An arginine beside a cluster of exposed phenylalanines marked the site on this target, a chalcone isomerase domain-containing protein from Desulfovibrionales. The binder was a helical minibinder of 89 residues. All structures and binding calls here came from prediction, and none was measured.

Target sequence: MRRKYFFIFFFIFFLSTPVSGGQIGEVTFPDRLLHGQSNLTLNGLGMRTFAFFDVYAAGLYLATPSKDAQAVLRADTPRIMTMHFLRGVQAKQIAQAWQEGLDTNTPSAEASLKDRFAQLATMMEPMDKGDTLDCVYEPGAGTTIRVKGVVKGIIPGKDFSDALLACWIGPKPGPGEKFRAGILGQP

Starting binder: MGGYTKEELEEILEYFFDAYIDNFNGMSEEQRELATEVLRVTRDLIKGKDVDEEDVEELLERVEEEIEKGTAPAFFEEMADYLEDLLAN

Modelled complex:
């Protein structure tokens, strides 16, 4: 009896995994991601909150880290925005957030860009704790949208990738200035 | 104050949280604060904390004032009904 409890205690103690990369709340983001032949570096982390609830943790990966939102948006390089949900949200709430981010940060959006945000909305699903949403931009190929690890499609255009990223790091960031600063690696 | 089970309060919390998200960008700063306070009262009740009845009365008055302005989202009327129910029990 006592030996079983002792082994269980040691086993649990030695099962802890080393943390690699950045951590925000209960979520750990690796320092680097491989995307094709690109080795992307974690640029910063943000927590999306509503009231006092943590809804998702996010990480921005860039080829070259930058604290300057305009430099990030001007560059035409691979970039990944990955979100880890901590609380349930409906697909319509996610789609509404994209639309509002577009309207406030890219108010001169042309019809073709609005159509691509409508396409993005059709790819959204209800999310629960532990679910992921990834926006993976590759120059020339467009943005791969991955929901719960499943590729939903590719949306073309750097202008789409810029408008999407501006929802988080533009002049009126949807999650707020604290989130924007975190994603940009600012103190 | 009360009258709700823990399970009922959890359902109410989720309902108002969903309404909060649905209406977030259309709310003023004051409206967001008021809705946050309703969420906090509900969370505190779920945790078994004492919630001051006078604070709930004051919150109800502020919610009703926002409703009278005609700019509050529809779920503010449901928050007022909920706060009234809390005070009645």
């Amino acid at each position: 009896m006592r030996r079983k409890y002792f082994f269980i205690f040691f086993f649990i103690f030695f099962l802890s995994t080393p943390v690699s990369g950045g951590q925000i709340g209960e979520v750990t983001f690796p320092d680097r991601l491989l995307h094709g032949q690109s080795n992307l570096t974690l640029n910063g982390l943000g927590m999306r909150t509503f009231a006092f609830f943590d809804v998702y943790a996010a990480g921005l990966y860039l080829a070259t880290p930058s604290k300057d939102a305009q430099a990030v948006l001007r560059a035409d390089t691979p970039r990944i925005m990955t979100m880890h949900f901590l609380r349930g949200v409906q697909a319509k709430q996610i789609a509404q957030a994209w639309q509002e981010g577009l309207d406030t940060n890219t108010p001169s959006a042309e019809a073709s860009l609005k159509d691509r945000f409508a396409q993005l909305a059709t790819m959204m699903e209800p999310m629960d704790k532990g679910d992921t949403l990834d926006c993976v931009y590759e120059p020339g190929a467009g943005t791969t949208i991955r929901v719960k690890g499943v590729v939903k499609g590719i949306i073309p255009g750097k202008d789409f990738s810029d408008a999407l990223l501006a929802c988080w790091i533009g002049p009126k960031p949807g999650p707020g200035e604290k989130f924007r600063a975190g994603i940009l690696g600012q103190p | 104050m009360g009258g709700y089970t823990k399970e009922e309060l959890e359902e109410i919390l989720e309902y108002f949280f969903d309404a909060y998200i649905d209406n977030f960008n259309g709310m003023s700063e004051e409206q967001r604060e008021l809705a946050t306070e309703v969420l906090r009262v509900t969370r505190d009740l779920i945790k078994g904390k004492d919630v001051d009845e006078e604070d709930v009365e004051e919150l109800l008055e502020r919610v009703e004032e926002e409703i009278e302005k005609g700019t509050a989202p529809a779920f503010f009327e449901e928050m007022a009904d909920y706060l009234e129910d809390l005070l009645a029990n």

At the start, the binder's first helix laid L13, F17, Y20, I21 and F24 against target F50, A51 and F53. Binder E14 formed a salt bridge with target R87, while D18, D22 and N25 made hydrogen bonds to a target helix at Q93 or E100. From the binder's second helix, T36, L39, R40 and R43 surrounded target F52.

Every substitution was made in the binder, and each mutant was compared with its parent, the best design up to that point.

## Mutant 1: position 17

For F to W at position 17, the predicted call was reduced binding. Binder F17 had rested against target F50, F53 and R87, whereas the tryptophan mutant could not be placed reliably. The larger indole may not have fitted between those side chains. The starting design remained the parent.

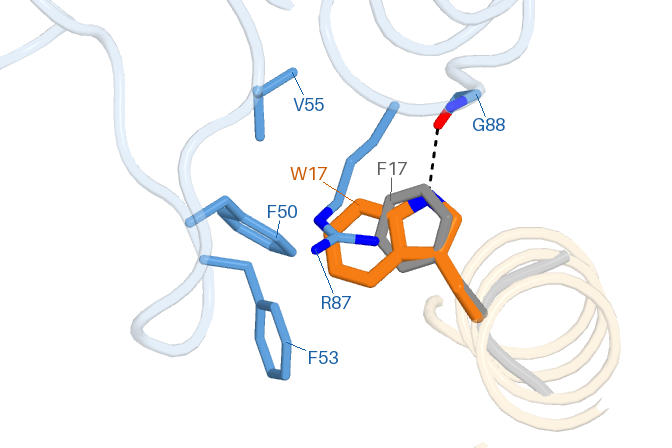
F to W at position 17, with the parent overlaid on the new pose, the old side chain gray, the new one orange and target F50, F53, V55, R87 and G88 blue. Dashes in these pictures mark polar contacts in a single prediction; some don't hold up in repeat predictions, and the text doesn't count them.

## Mutant 2: positions 14 and 21

With E to R at position 14 and I to V at position 21, the mutant was predicted to bind about as strongly as the parent. Binder R14 traded the salt bridge with target R87 for a hydrogen bond to the target G88 backbone, and V21 still touched target F50 and Q93. Binder D18 gained a hydrogen bond to target Q93, while F17 left target F50. Gains and losses may have cancelled, and neither substitution was kept.

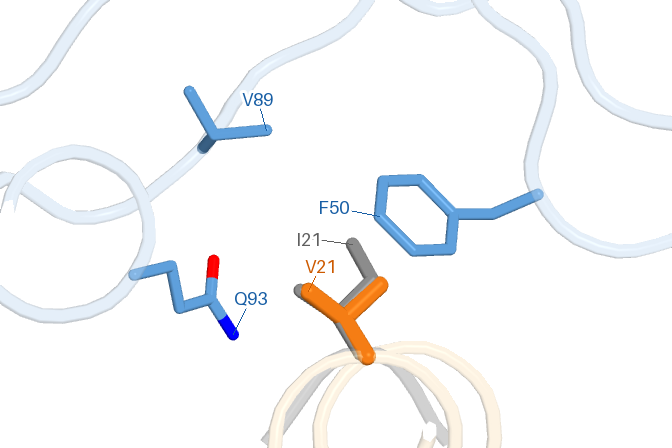
I to V at position 21, with target F50, V89 and Q93.

## Mutant 3: position 18

D to H at position 18 seemed to help predicted binding. Histidine kept the backbone hydrogen bond that aspartate had made with target Q93 and added further hydrogen bonding to that residue. Its ring, able to donate or accept, plausibly suited the glutamine amide. This mutant became the parent.

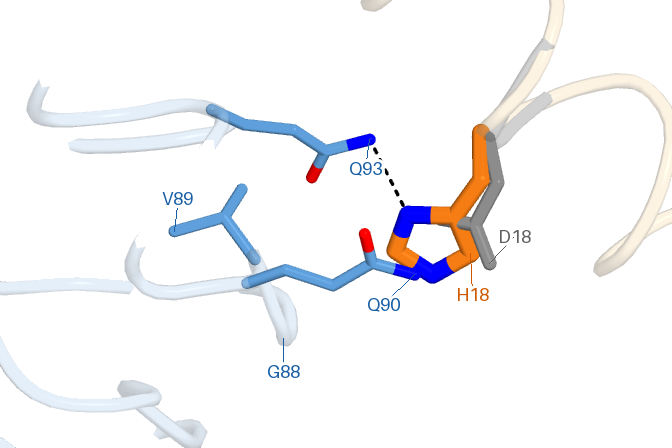
D to H at position 18, beside target G88, V89, Q90 and Q93.

## Mutant 4: positions 13 and 24

The predicted call on L to E at position 13 with F to E at position 24 was enhanced binding. Binder E13 still lay against target F53 and added a salt bridge to target R87. Likewise, E24 stayed on target F50 and paired with target R48. Glutamate can rest its methylene groups on a ring while its tip reaches an arginine, which may explain the gain, though the credit could not be divided. Both were carried forward, despite binder R43 now sitting near the like charge of target R87.

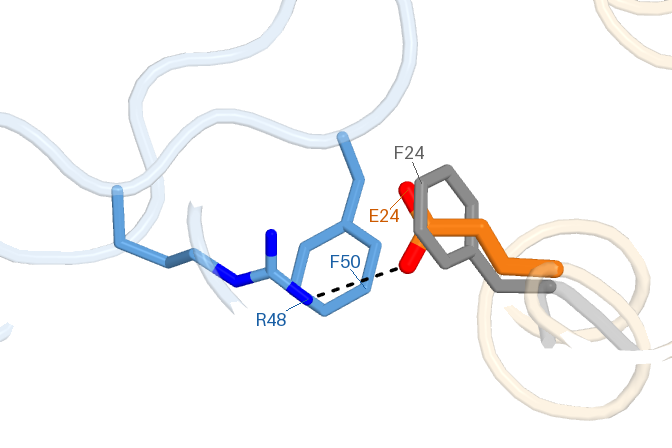
F to E at position 24, with target R48 and F50.

## Mutant 5: position 24

The mutant with E to Y at position 24 was expected to bind about as well as the parent. Tyrosine maintained contact with target F50 but gave up the salt bridge to target R48. Either that bridge contributed little or aromatic packing made up for it. The parent kept E24.

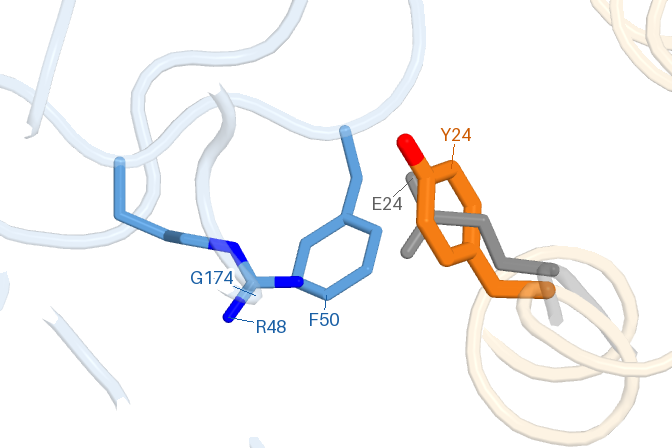
E to Y at position 24, near target R48, F50 and G174.

## Mutant 6: position 14

E to D at position 14 appeared to hurt modelled binding. Aspartate is a methylene shorter than glutamate, but both formed a salt bridge with target R87, so the contacts did not explain the loss. E14 stayed.

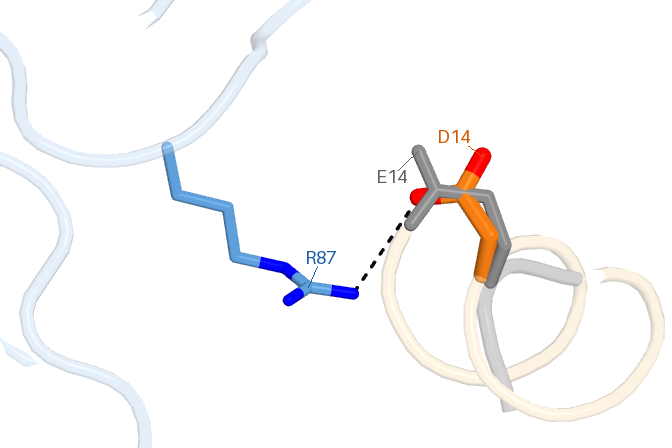
E to D at position 14, beside target R87.

## Mutant 7: position 43

For R to N at position 43, the prediction was essentially unchanged binding. Asparagine still leaned on target F52 and removed the positive charge near target R87, suggesting that the repulsion had cost little. The parent was retained.

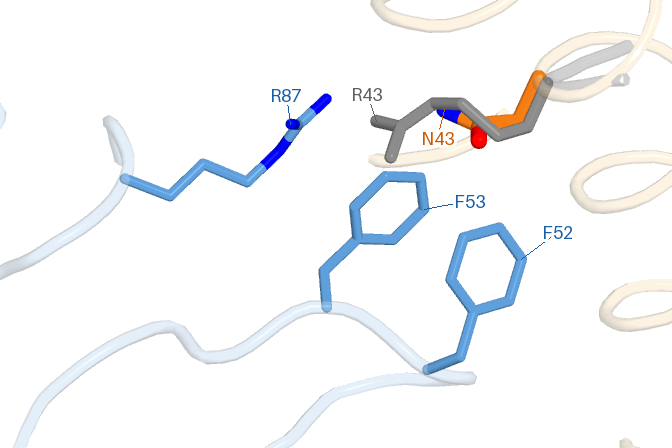
R to N at position 43, with target F52, F53 and R87.

## Mutant 8: positions 13, 14 and 39

With E to L at position 13, E to Q at position 14 and L to F at position 39, predicted binding was far weaker than the parent's. Binder L13 still touched target F53, Q14 made hydrogen bonds to target R87 and the G88 backbone, and F39 reached target A51 as well as F52 and F53. However, the salt bridges to target R87 were gone, and binder N25 no longer packed against target E100. The lost charge pairing was a likely cause, although no substitution was isolated. None was kept.

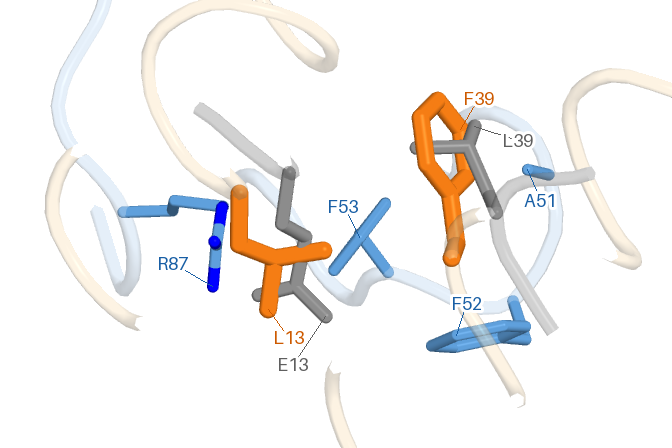
L to F at position 39 and E to L at position 13, with target A51, F52, F53 and R87.

## Mutant 9: positions 21, 24 and 43

Together, I to M at position 21, E to Y at position 24 and R to N at position 43 seemed to improve computed binding. Like isoleucine, M21 lay against target F50 and Q93. Binder Y24 kept target F50 without the bridge to R48, and N43 stayed on target F52. Elsewhere, binder F17 regained target F50 and D22 formed a salt bridge with target K92, while binder F17, Y20 and N25 lost packing with target V55, A51 and E100, respectively.

The substitutions at 24 and 43 had each been neutral alone, which pointed to the flexible methionine, or to the combination, letting the helix settle better. This mutant became the parent.

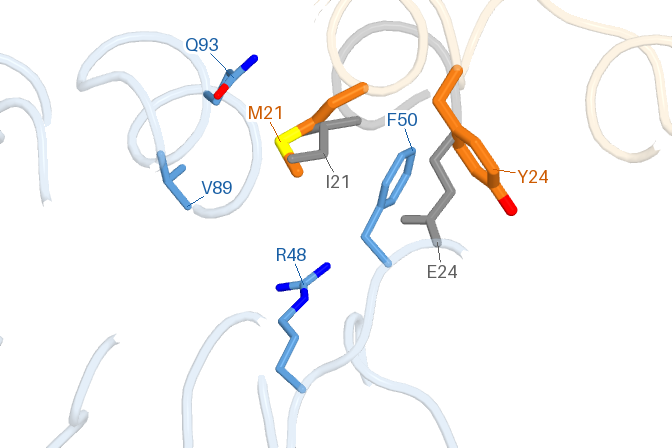
I to M at position 21 and E to Y at position 24, with target R48, F50, V89 and Q93.

## Mutant 10: positions 18 and 21

The predicted call on H to Y at position 18 with M to H at position 21 was greatly reduced binding. Binder Y18 exchanged the hydrogen bond to target Q93 for bonds to the target backbone at G88 and V89, and lay along V89, Q90 and Q93. Binder H21 kept methionine's neighbours and bonded to target Q93, but E13 lost its salt bridge with target R87. That loss, or a polar ring against target F50, may have outweighed the new contacts. The parent stood.

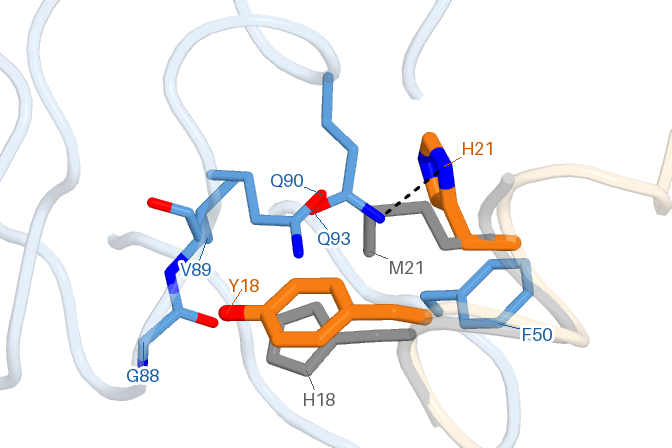
H to Y at position 18 and M to H at position 21, with target F50, G88, V89, Q90 and Q93.

## Mutant 11: positions 13, 17 and 40

Combining E to Q at position 13, F to E at position 17 and R to I at position 40 seemed to hurt predicted binding badly. In the parent these positions had covered target F50, F52, F53 and R87, but the mutant gave no dependable complex. Putting a charge in place of the central F17 ring was one plausible cause, and neutralising E13 another. All were dropped.

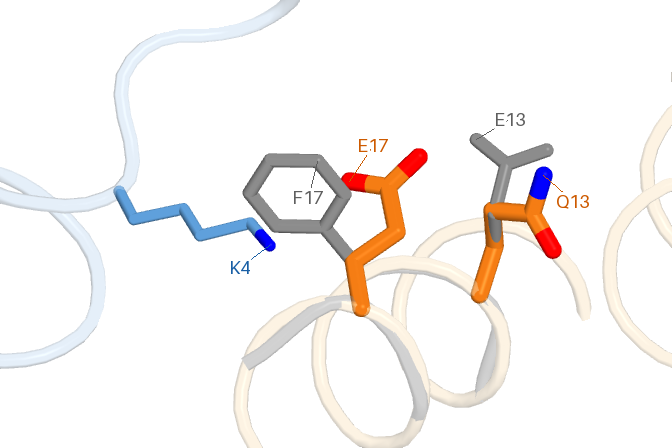
F to E at position 17 and E to Q at position 13, with the parent overlaid on the new pose and target K4 drawn.

## Mutant 12: positions 21, 24 and 39

A mutant carrying M to D at position 21, Y to M at position 24 and L to Y at position 39 was computed to bind far less strongly than the parent. Binder M21 and Y24 had covered target F50, and L39 had met target F52 and F53. The new placement was too uncertain to read contacts from. Aspartate beside a nonpolar ring or crowding by tyrosine could have contributed. The parent was unchanged.

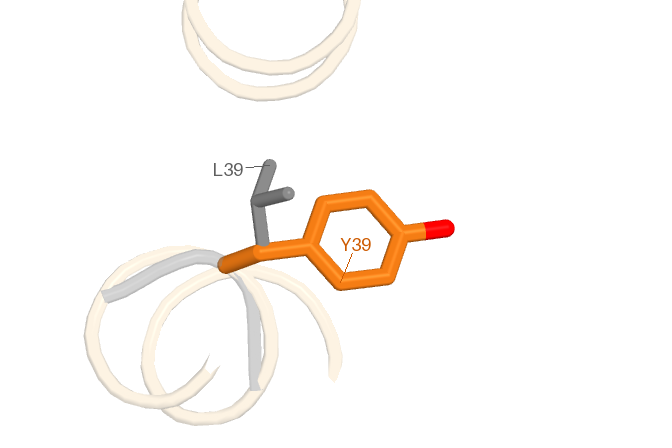
L to Y at position 39, with the parent overlaid on the new pose and no target residue near enough to draw.

## Mutant 13: positions 14, 25 and 69

For E to D at position 14, N to H at position 25 and K to E at position 69, the predicted call was little change in binding. Binder D14 only grazed target R87, where E14 had made a salt bridge. H25 kept the hydrogen bond to target E100 and added packing there, while position 69, on the third helix, had no lasting target contact either way. Since D14 alone had been unfavourable in an earlier parent, the other differences may have compensated. Nothing was carried forward.

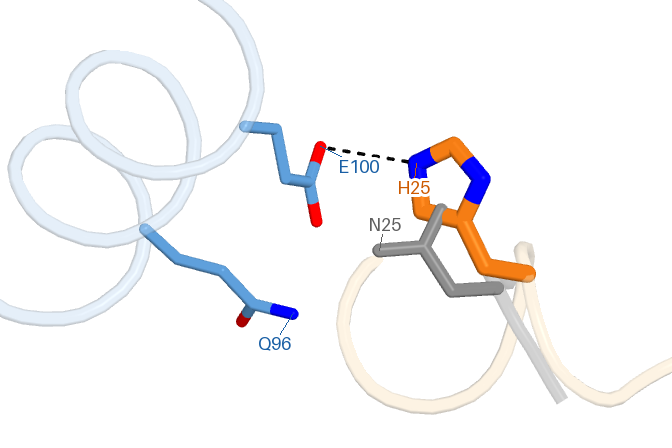
N to H at position 25, beside target Q96 and E100.

## Mutant 14: positions 13 and 36

With E to L at position 13 and T to I at position 36, the mutant was expected to bind much more weakly than the parent. Binder I36 touched target A51 in addition to F52. L13 preserved the contact with target F53 but could not pair with target R87, a loss shared with mutant 8 and the likelier explanation. Both substitutions were discarded.

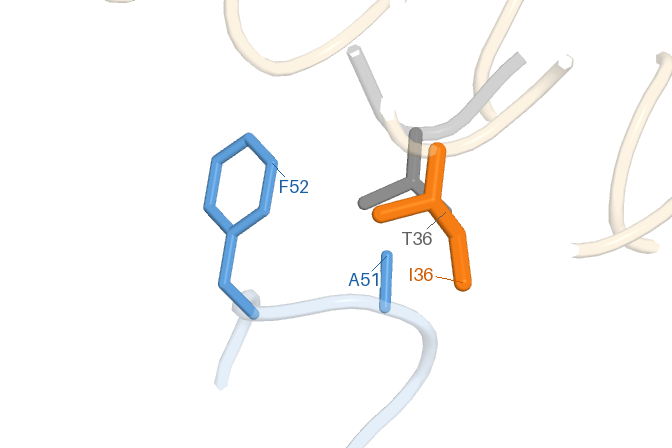
T to I at position 36, with target A51 and F52.

## Mutant 15: positions 13, 17 and 43

E to R at position 13, F to M at position 17 and N to H at position 43 together appeared to weaken modelled binding severely. Binder R13 stayed on target F53 but faced target R87 with a like charge. M17 kept target F53 and R87 but lost F50, and H43 remained on target F52. Repulsion and the missing ring probably outweighed new packing by binder Y20 and T36 on target A51 and by N25 on target E100. The parent was kept.

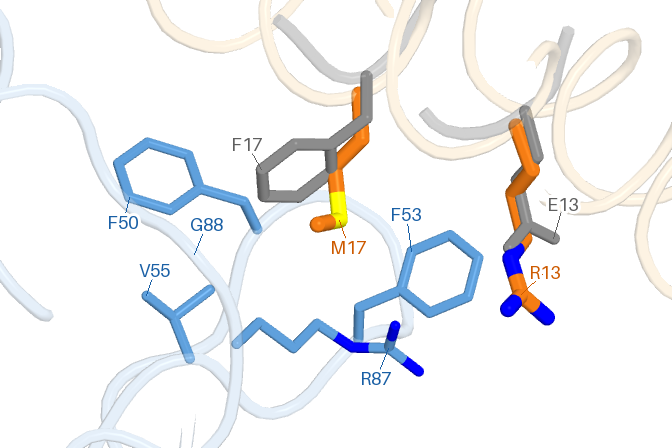
F to M at position 17 and E to R at position 13, with target F50, F53, V55, R87 and G88.

## Mutant 16: positions 13, 22 and 39

The prediction for E to D at position 13, D to N at position 22 and L to V at position 39 was sharply reduced binding. Binder E13 and D22 had paired with target R87 and K92, and L39 had rested on target F52 and F53. No trustworthy arrangement emerged for the mutant. Each substitution was conservative, but shorter side chains and a lost charge may have added up. None was adopted.

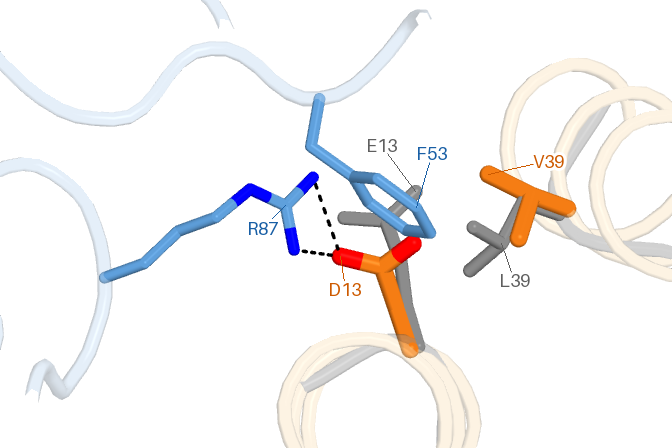
L to V at position 39 and E to D at position 13, with the parent overlaid on the new pose beside target F53 and R87.

## Mutant 17: positions 13, 47 and 63

With E to L at position 13, K to E at position 47 and V to L at position 63, computed binding fell far below the parent's. Binder L13 again touched target F53 without bridging to R87. Binder L39 slipped off target F53, although Y20, T36 and N25 gained the packing seen in mutant 15. Positions 47 and 63 made no persistent target contact before or after, so this was the clearest evidence for E13, barring effects on the binder's own fold. The parent remained.

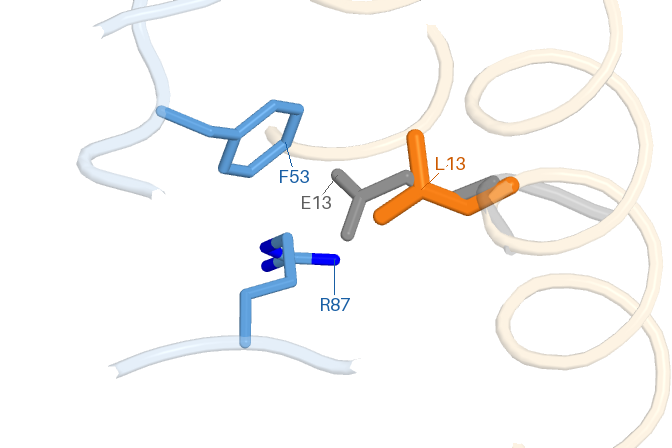
E to L at position 13, with target F53 and R87.

## Mutant 18: positions 13 and 25

E to K at position 13 with N to K at position 25 seemed to cost a great deal of predicted binding. Binder K13 kept target F53 but lost the salt bridge to R87, and K25 gave up the hydrogen bond to target E100, merely brushing target D103. Either loss could have mattered, and neither substitution was kept.

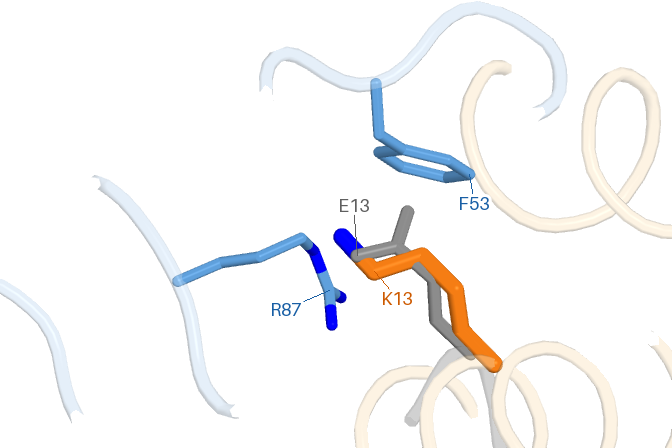
E to K at position 13, beside target F53 and R87.

## The best design

Mutant 9 ranked best overall, with a confidently modelled interface and predicted binding far better than the starting design's. It carried L to E at position 13, D to H at position 18, I to M at position 21, F to Y at position 24 and R to N at position 43.

Final binder: MGGYTKEELEEIEEYFFHAYMDNYNGMSEEQRELATEVLRVTNDLIKGKDVDEEDVEELLERVEEEIEKGTAPAFFEEMADYLEDLLAN

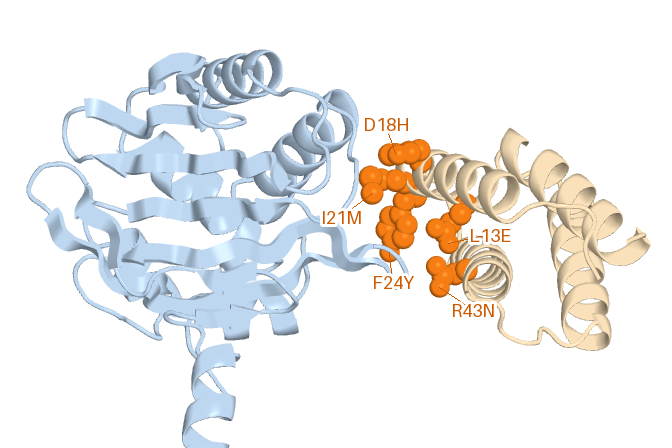
The final complex, with the target pale blue, the binder pale orange and side chains that differ from the start as orange spheres.

## What the target wanted

The predictions favoured nonpolar cover for target F50, F52 and F53, with acidic side chains facing target R87. Glutamate at binder position 13 met both needs, and every mutant that replaced it fared far worse, though always alongside other substitutions. Glutamate was also preferred to aspartate at position 14, but that position tolerated change in some combinations.

Over the target's rings, the favoured binder residues were phenylalanine at 17, methionine at 21 and leucine at 39, the last varied only in combinations. Along the polar edge, histidine at 18 bonded to target Q93, aspartate at 22 met target K92 and Q93, and asparagine at 25 reached target E100. Position 24 accepted glutamate or tyrosine, and position 43 arginine or asparagine.

The predictions argued against tryptophan at binder position 17 and, less directly, against a neutral or positive residue at 13, a charge at 17, polar residues at 21 and resizing 39. Extra packing at the rim did not rescue any mutant that had lost the salt bridge between binder E13 and target R87.